Changes to a minibinder against the COMM domain of human COMMD7

The binder covered two kinds of surface on the COMM domain of human COMM domain-containing protein 7: strands rich in hydrophobic side chains, and helices where nonpolar patches lay between charged residues. It had 88 residues, forming three helices and a long loop that ran along the target's strands.

Target sequence: QLIDMEWKFGVTSGSSELEKVGSIFLQLKLVVKKGNQTENVYIELTLPQFYSFLHEMERVRTSMECFC

Starting binder: SARARLREINRLADQAERNARIVDDYHAEAAEIAKGGDSPEAIRQRRALVKRLLEQGGGGPPLEEAPPASDESMERLFSIVREFAANQ

The structures and binding effects here, however plausible, were all computed rather than measured. Each round altered the reference, meaning the best design up to that point, and was judged against it.

Round 1. After E65F and A85V, the binder likely bound more loosely, and both were dropped. Its loop residue Glu65 had rested on target Thr12, whereas phenylalanine only grazed Ser13. In the third helix, valine shifted position 85 from target Met64 to Val60. Binder Asp14 also lost its salt bridge to target Arg61, but neither change could be blamed alone.

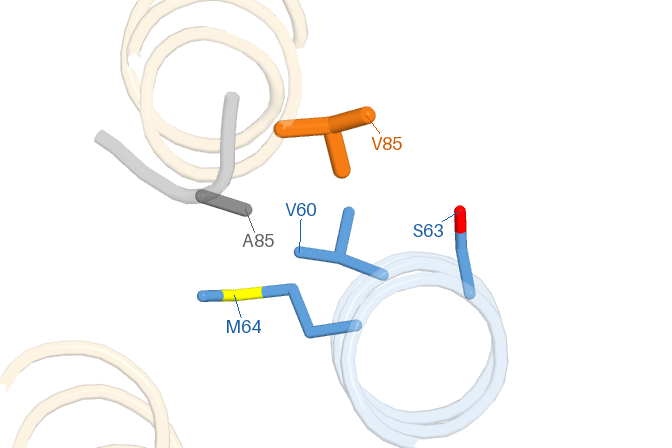
A85V beside target Val60, Ser63 and Met64, with the old side chain gray, the new one orange and the target's residues blue. In every panel, a dashed line is a polar contact in that particular model; the description keeps to bonds found in a majority of the models.

Round 2. Introducing D14N lowered the predicted affinity, so aspartate stayed. The neutral amide turned the first helix's salt bridge with target Arg61 into a hydrogen bond. Losing the charge may have mattered, although a distant backbone hydrogen bond, from binder Ala69 to target Glu44, disappeared too.

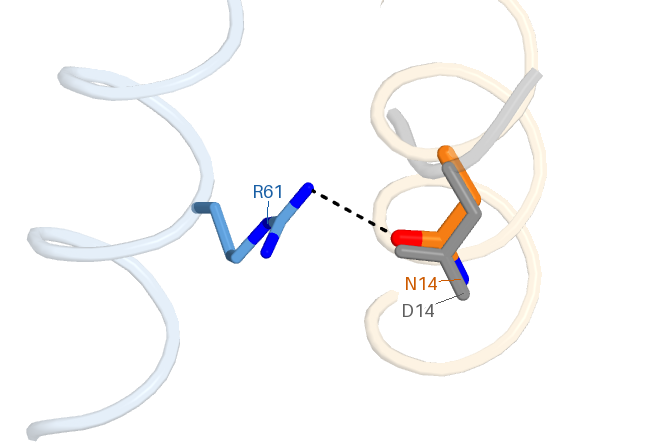
D14N next to target Arg61.

Round 3. Honestly, the N10S and L77I mutant looked like an improvement in the predictions, and it became the reference. In the first helix, Asn10 had leaned on target Arg61, which the shorter serine hardly reached. In the third, Ile77 kept leucine's contacts with target Leu30, Ile43 and Phe53 but gave up Leu28. These thinner contacts did not explain the gain.

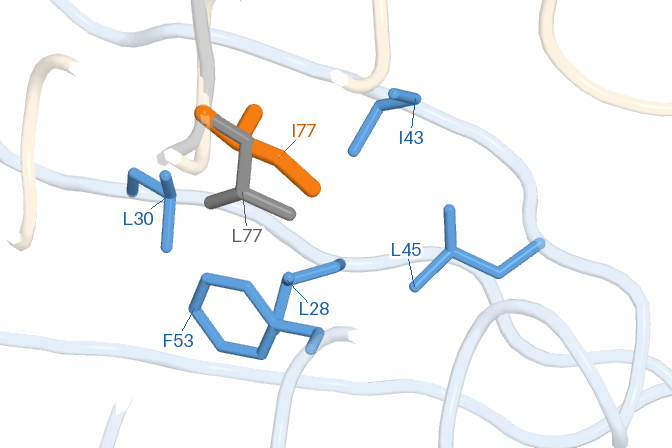
L77I among target Leu28, Leu30, Ile43 and Phe53.

Round 4. After A69N and R82K, predicted binding was far weaker, and the reference stood. Loop residue Ala69 had nestled against target Ile43, with its backbone hydrogen-bonded to Gln49. Asparagine bonded to target Gln49 and the Glu44 backbone but lost that packing. In the third helix, lysine failed to keep Arg82's salt bridge to target Glu56. Either loss could have been costly.

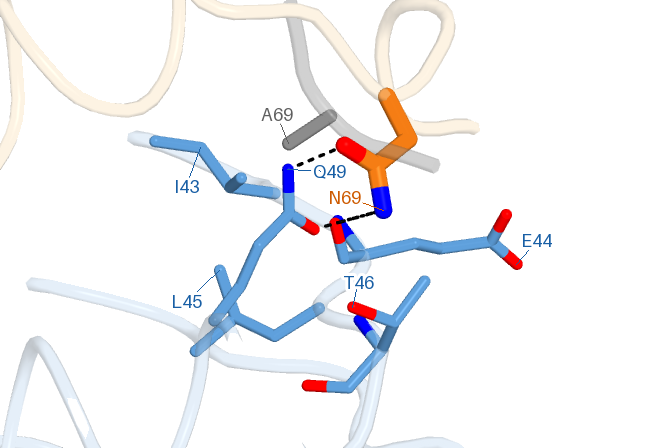
A69N near target Ile43, Glu44 and Gln49.

Round 5. Introducing L63F raised the computed affinity, and the change was kept. This loop leucine had touched target Lys8, Phe25 and Gln27. Phenylalanine lay across target Glu6, Lys8, Gln27, Leu28, Lys29 and Tyr42, and its backbone hydrogen-bonded to Gln27. The gain may have come from seating the loop better on the strands, through either packing or backbone bonding.

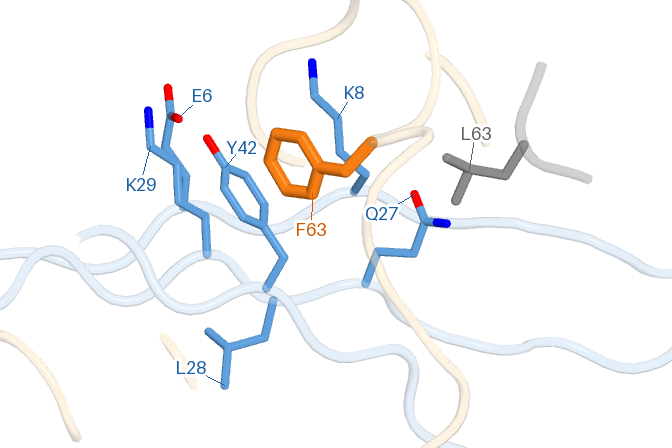
L63F with target Lys8, Gln27, Lys29 and Tyr42, the old binder laid onto the new pose.

Round 6. The V23M and Y26W mutant looked like a large step backward in predicted binding and was set aside. Both first-helix positions kept their target partners, Ile24 and Leu47 for position 23 and Val21 and Ile24 for position 26. Methionine added target Phe9 and Leu26, and tryptophan added Val11. However, binder Asn19 left target Phe50, and binder Leu53 left target Ile24, suggesting that the extra bulk disturbed neighboring packing.

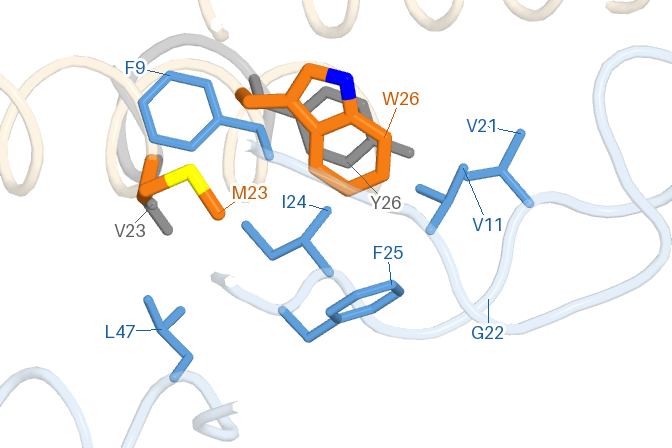
V23M and Y26W against target Phe9, Val11, Val21, Ile24 and Leu47.

Round 7. After S73L, the binder was predicted to bind far more loosely, so serine stayed. This third-helix residue had only brushed target Ile43, while leucine pressed against it. Contacts also shifted along the first helix, where binder Leu6 lost target Cys68. Perhaps the larger side chain fitted only by changing how the binder sat.

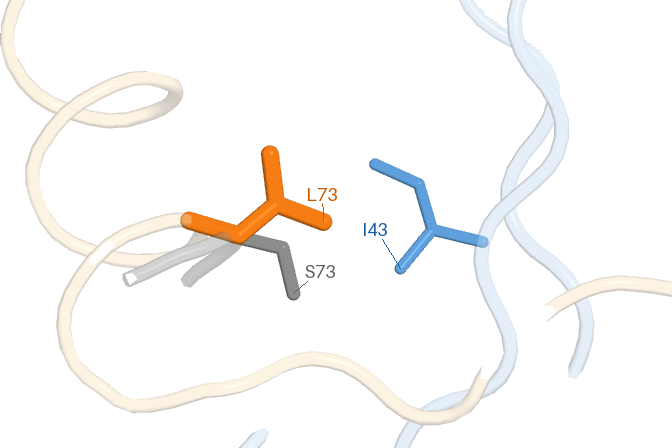
S73L beside target Ile43.

Round 8. Introducing I9F and E17R raised the predicted affinity slightly, and both first-helix changes entered the reference. Binder Phe9 kept isoleucine's contacts with target Arg61 and Met64 and extended to Met57 and Val60. Arg17 replaced a repulsion from target Glu58 with a salt bridge, though it sat near the positive Arg61. Either change could have supplied the small gain.

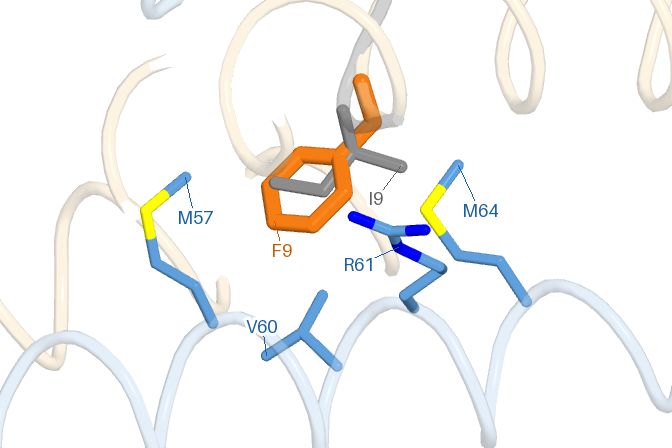
I9F among target Met57, Val60, Arg61 and Met64.

Round 9. Honestly, the modelled L12Y mutant looked like a wash, and leucine stayed. In the first helix, tyrosine covered the same target residues, Leu2, Asp4 and Met5, and added a hydrogen bond to the Ile3 backbone. Such a bond can merely replace one to water, which might explain the lack of benefit.

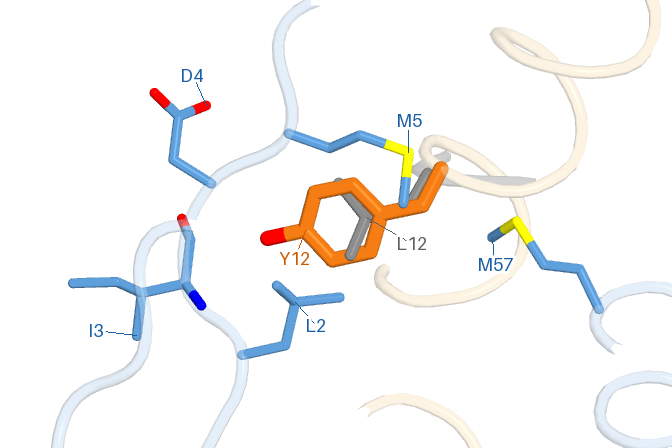
L12Y along target Leu2, Ile3, Asp4 and Met5.

Round 10. After I77L, the binder was expected to bind as before, and isoleucine remained. Leucine regained target Leu28 while keeping Leu30, Ile43 and Phe53, so this hydrophobic patch seemed to accept either shape. That hinted that N10S had driven the gain in round 3, although the binder had since changed elsewhere.

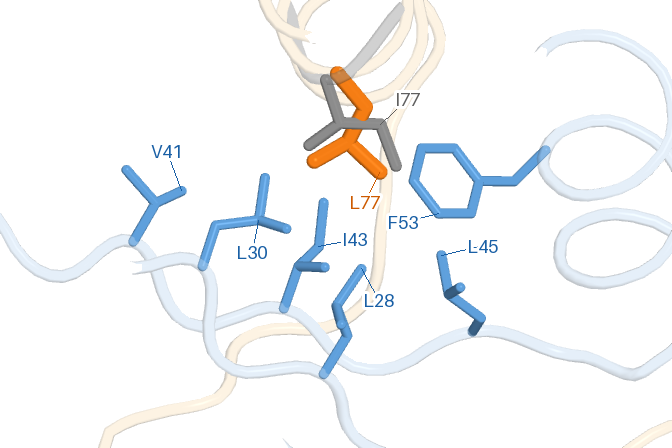
I77L among target Leu28, Leu30, Ile43 and Phe53.

Round 11. Introducing P62W and P67I into the loop left the computed affinity about level, and neither was kept. Pro62 had scarcely met target Gln27, whereas tryptophan spread over Lys8, Phe9, Gly10, Phe25 and Gln27. Position 67 held its backbone hydrogen bond to target Glu44 with either side chain. The broader coverage brought the pair no evident reward.

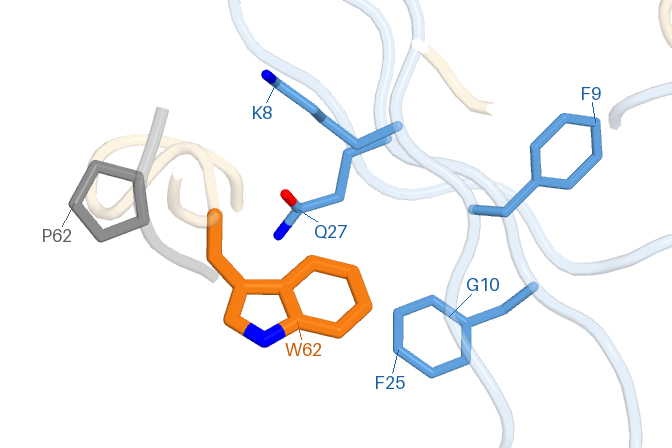
P62W over target Lys8, Phe9, Gly10, Phe25 and Gln27.

Round 12. The V50I and G58D mutant looked no better or worse in the predictions, so the reference held. In the second helix, isoleucine firmed up valine's faint contact with target Val11. In the loop, where glycine had no steady partner, Asp58 hydrogen-bonded to the backbone of target Trp7 but approached the negative Glu6. Repulsion may have offset the new contacts.

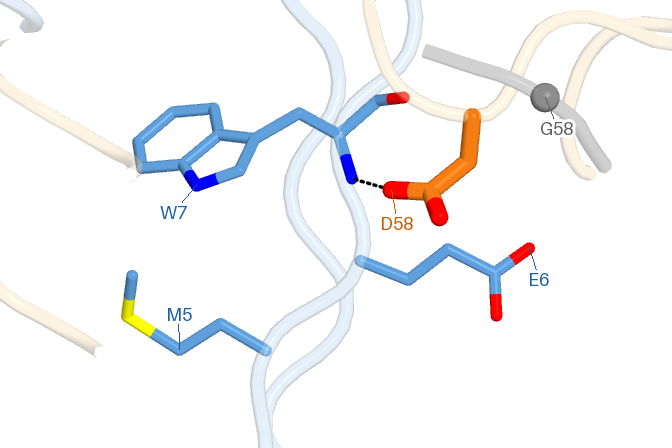
G58D beside target Met5, Glu6 and Trp7.

Round 13. After P68Y, predicted binding was much as before, and proline stayed. Tyrosine lay against target Glu44, which the loop proline had only skimmed, while binder Phe84 lost target Leu2. Covering a charged side chain probably offered the ring little hydrophobic benefit.

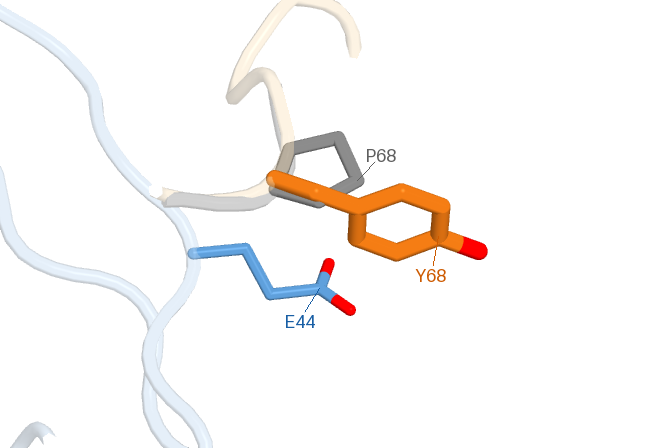
P68Y next to target Glu44.

Round 14. Introducing G60Q kept the modelled affinity about the same, and it was not adopted. The loop glycine had grazed target Lys8, and glutamine only grazed Lys8 and Phe9. Binder Asp14 lost its salt bridge to target Arg61 at no net cost, a caution against explaining round 2 by that bridge alone.

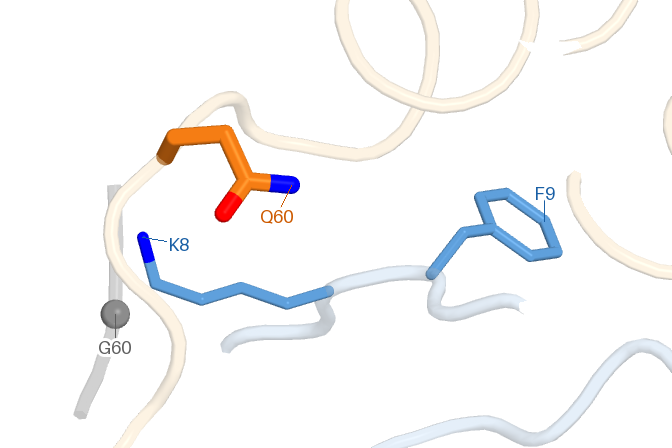
G60Q near target Lys8 and Phe9, the old binder laid onto the new pose.

Round 15. Honestly, the I22L and F78Y mutant looked like a wash in predicted binding, and neither change stayed. First-helix position 22 rested on target Phe9 either way. In the third helix, Tyr78 kept the ring's packing against target Phe53 and Glu56 and turned the Ser52 contact into a hydrogen bond. Both conservative changes seemed to preserve the fit.

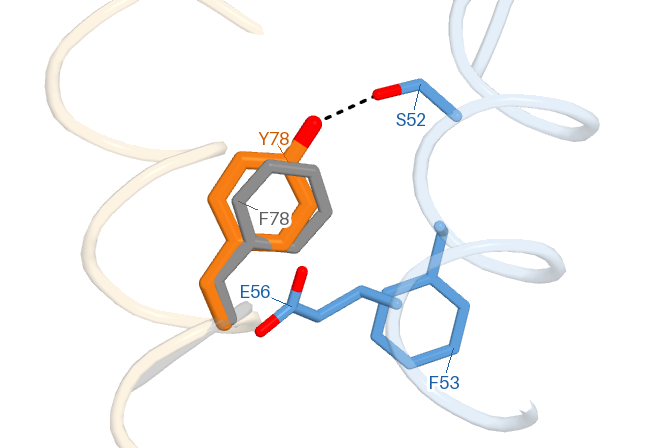
F78Y against target Ser52, Phe53 and Glu56.

Round 16. After F9Y and P61F, the binder was expected to bind about as tightly, leaving the reference in place. Binder Tyr9 retained target Met57, Val60, Arg61 and Met64 and added a hydrogen bond to the Met57 backbone. Loop position 61 exchanged a faint touch on target Lys8 for packing against Gln27. Either aromatic ring apparently suited position 9.

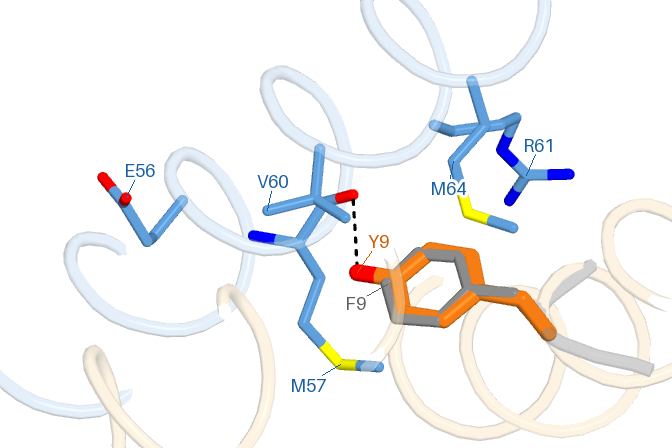
F9Y among target Met57, Val60, Arg61 and Met64.

Round 17. Introducing E64A and E65D made little difference to the predicted affinity, and both were left behind. Loop position 64 had no lasting target contact before or after, and position 65 stayed at the fringe of target Tyr42. Shortening these side chains probably removed little of value.

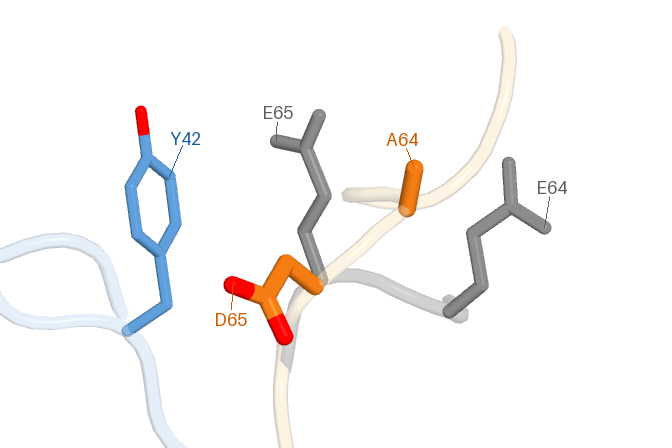
E64A and E65D near target Tyr42.

Round 18. The F63Q mutant looked like a draw in the predictions, so phenylalanine stayed. In this reference, the ring rested only on target Gln27. With glutamine, the loop's backbone instead hydrogen-bonded to target Val11 and Ser13. The loop seemingly had more than one way to settle on the strands, and a ring was not essential.

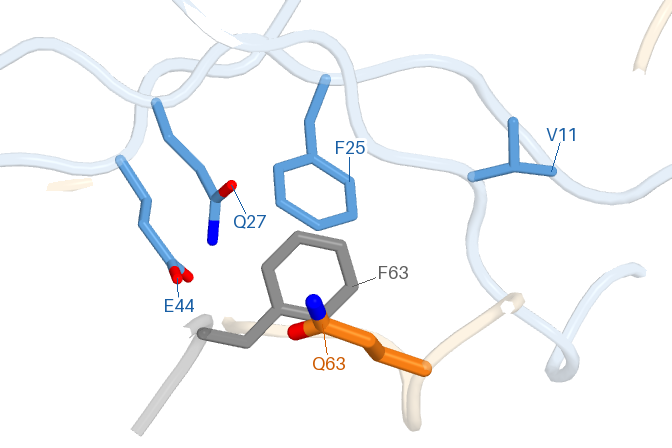
F63Q with target Val11, Phe25, Gln27 and Glu44, the old binder laid onto the new pose.

The best design overall was the reference from round 8, carrying I9F, N10S, E17R, L63F and L77I. It was predicted to bind far better than the start, with a confidently modelled interface.

Final binder: SARARLREFSRLADQARRNARIVDDYHAEAAEIAKGGDSPEAIRQRRALVKRLLEQGGGGPPFEEAPPASDESMERIFSIVREFAANQ

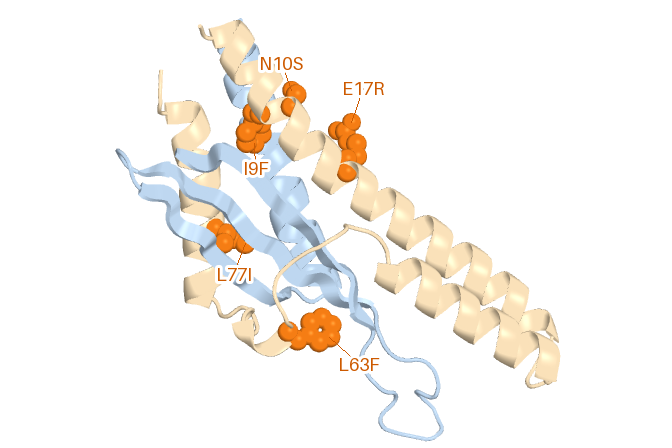
The whole final complex, with the target pale blue, the binder pale orange and side chains that differ from the start as orange spheres.

So what did this target want? The predictions favored hydrophobic faces on the binder's first and third helices. On the first, that meant an aromatic ring at position 9 against target Met57, Val60 and Met64, with Leu12, Ile22, Val23 and Tyr26 continuing the packing. On the third, it meant leucine or isoleucine at 77 and an aromatic at 78 around target Phe53, supported by binder Met74, Ile80, Val81 and Phe84.

Around that core, the favored design had a small serine at 10 and complementary charges, with binder Asp14, Arg17 and Arg82 facing target Arg61, Glu58 and Glu56, respectively. Of these four positions, only 14 was changed alone. The loop did best with backbone hydrogen bonds to the strands and with phenylalanine or glutamine at 63, while extra loop contacts generally added nothing.

The predictions argued against asparagine at 14 and strongly against leucine at 73. They also disfavored E65F with A85V and, much more sharply, A69N with R82K and V23M with Y26W, each judged only as a pair.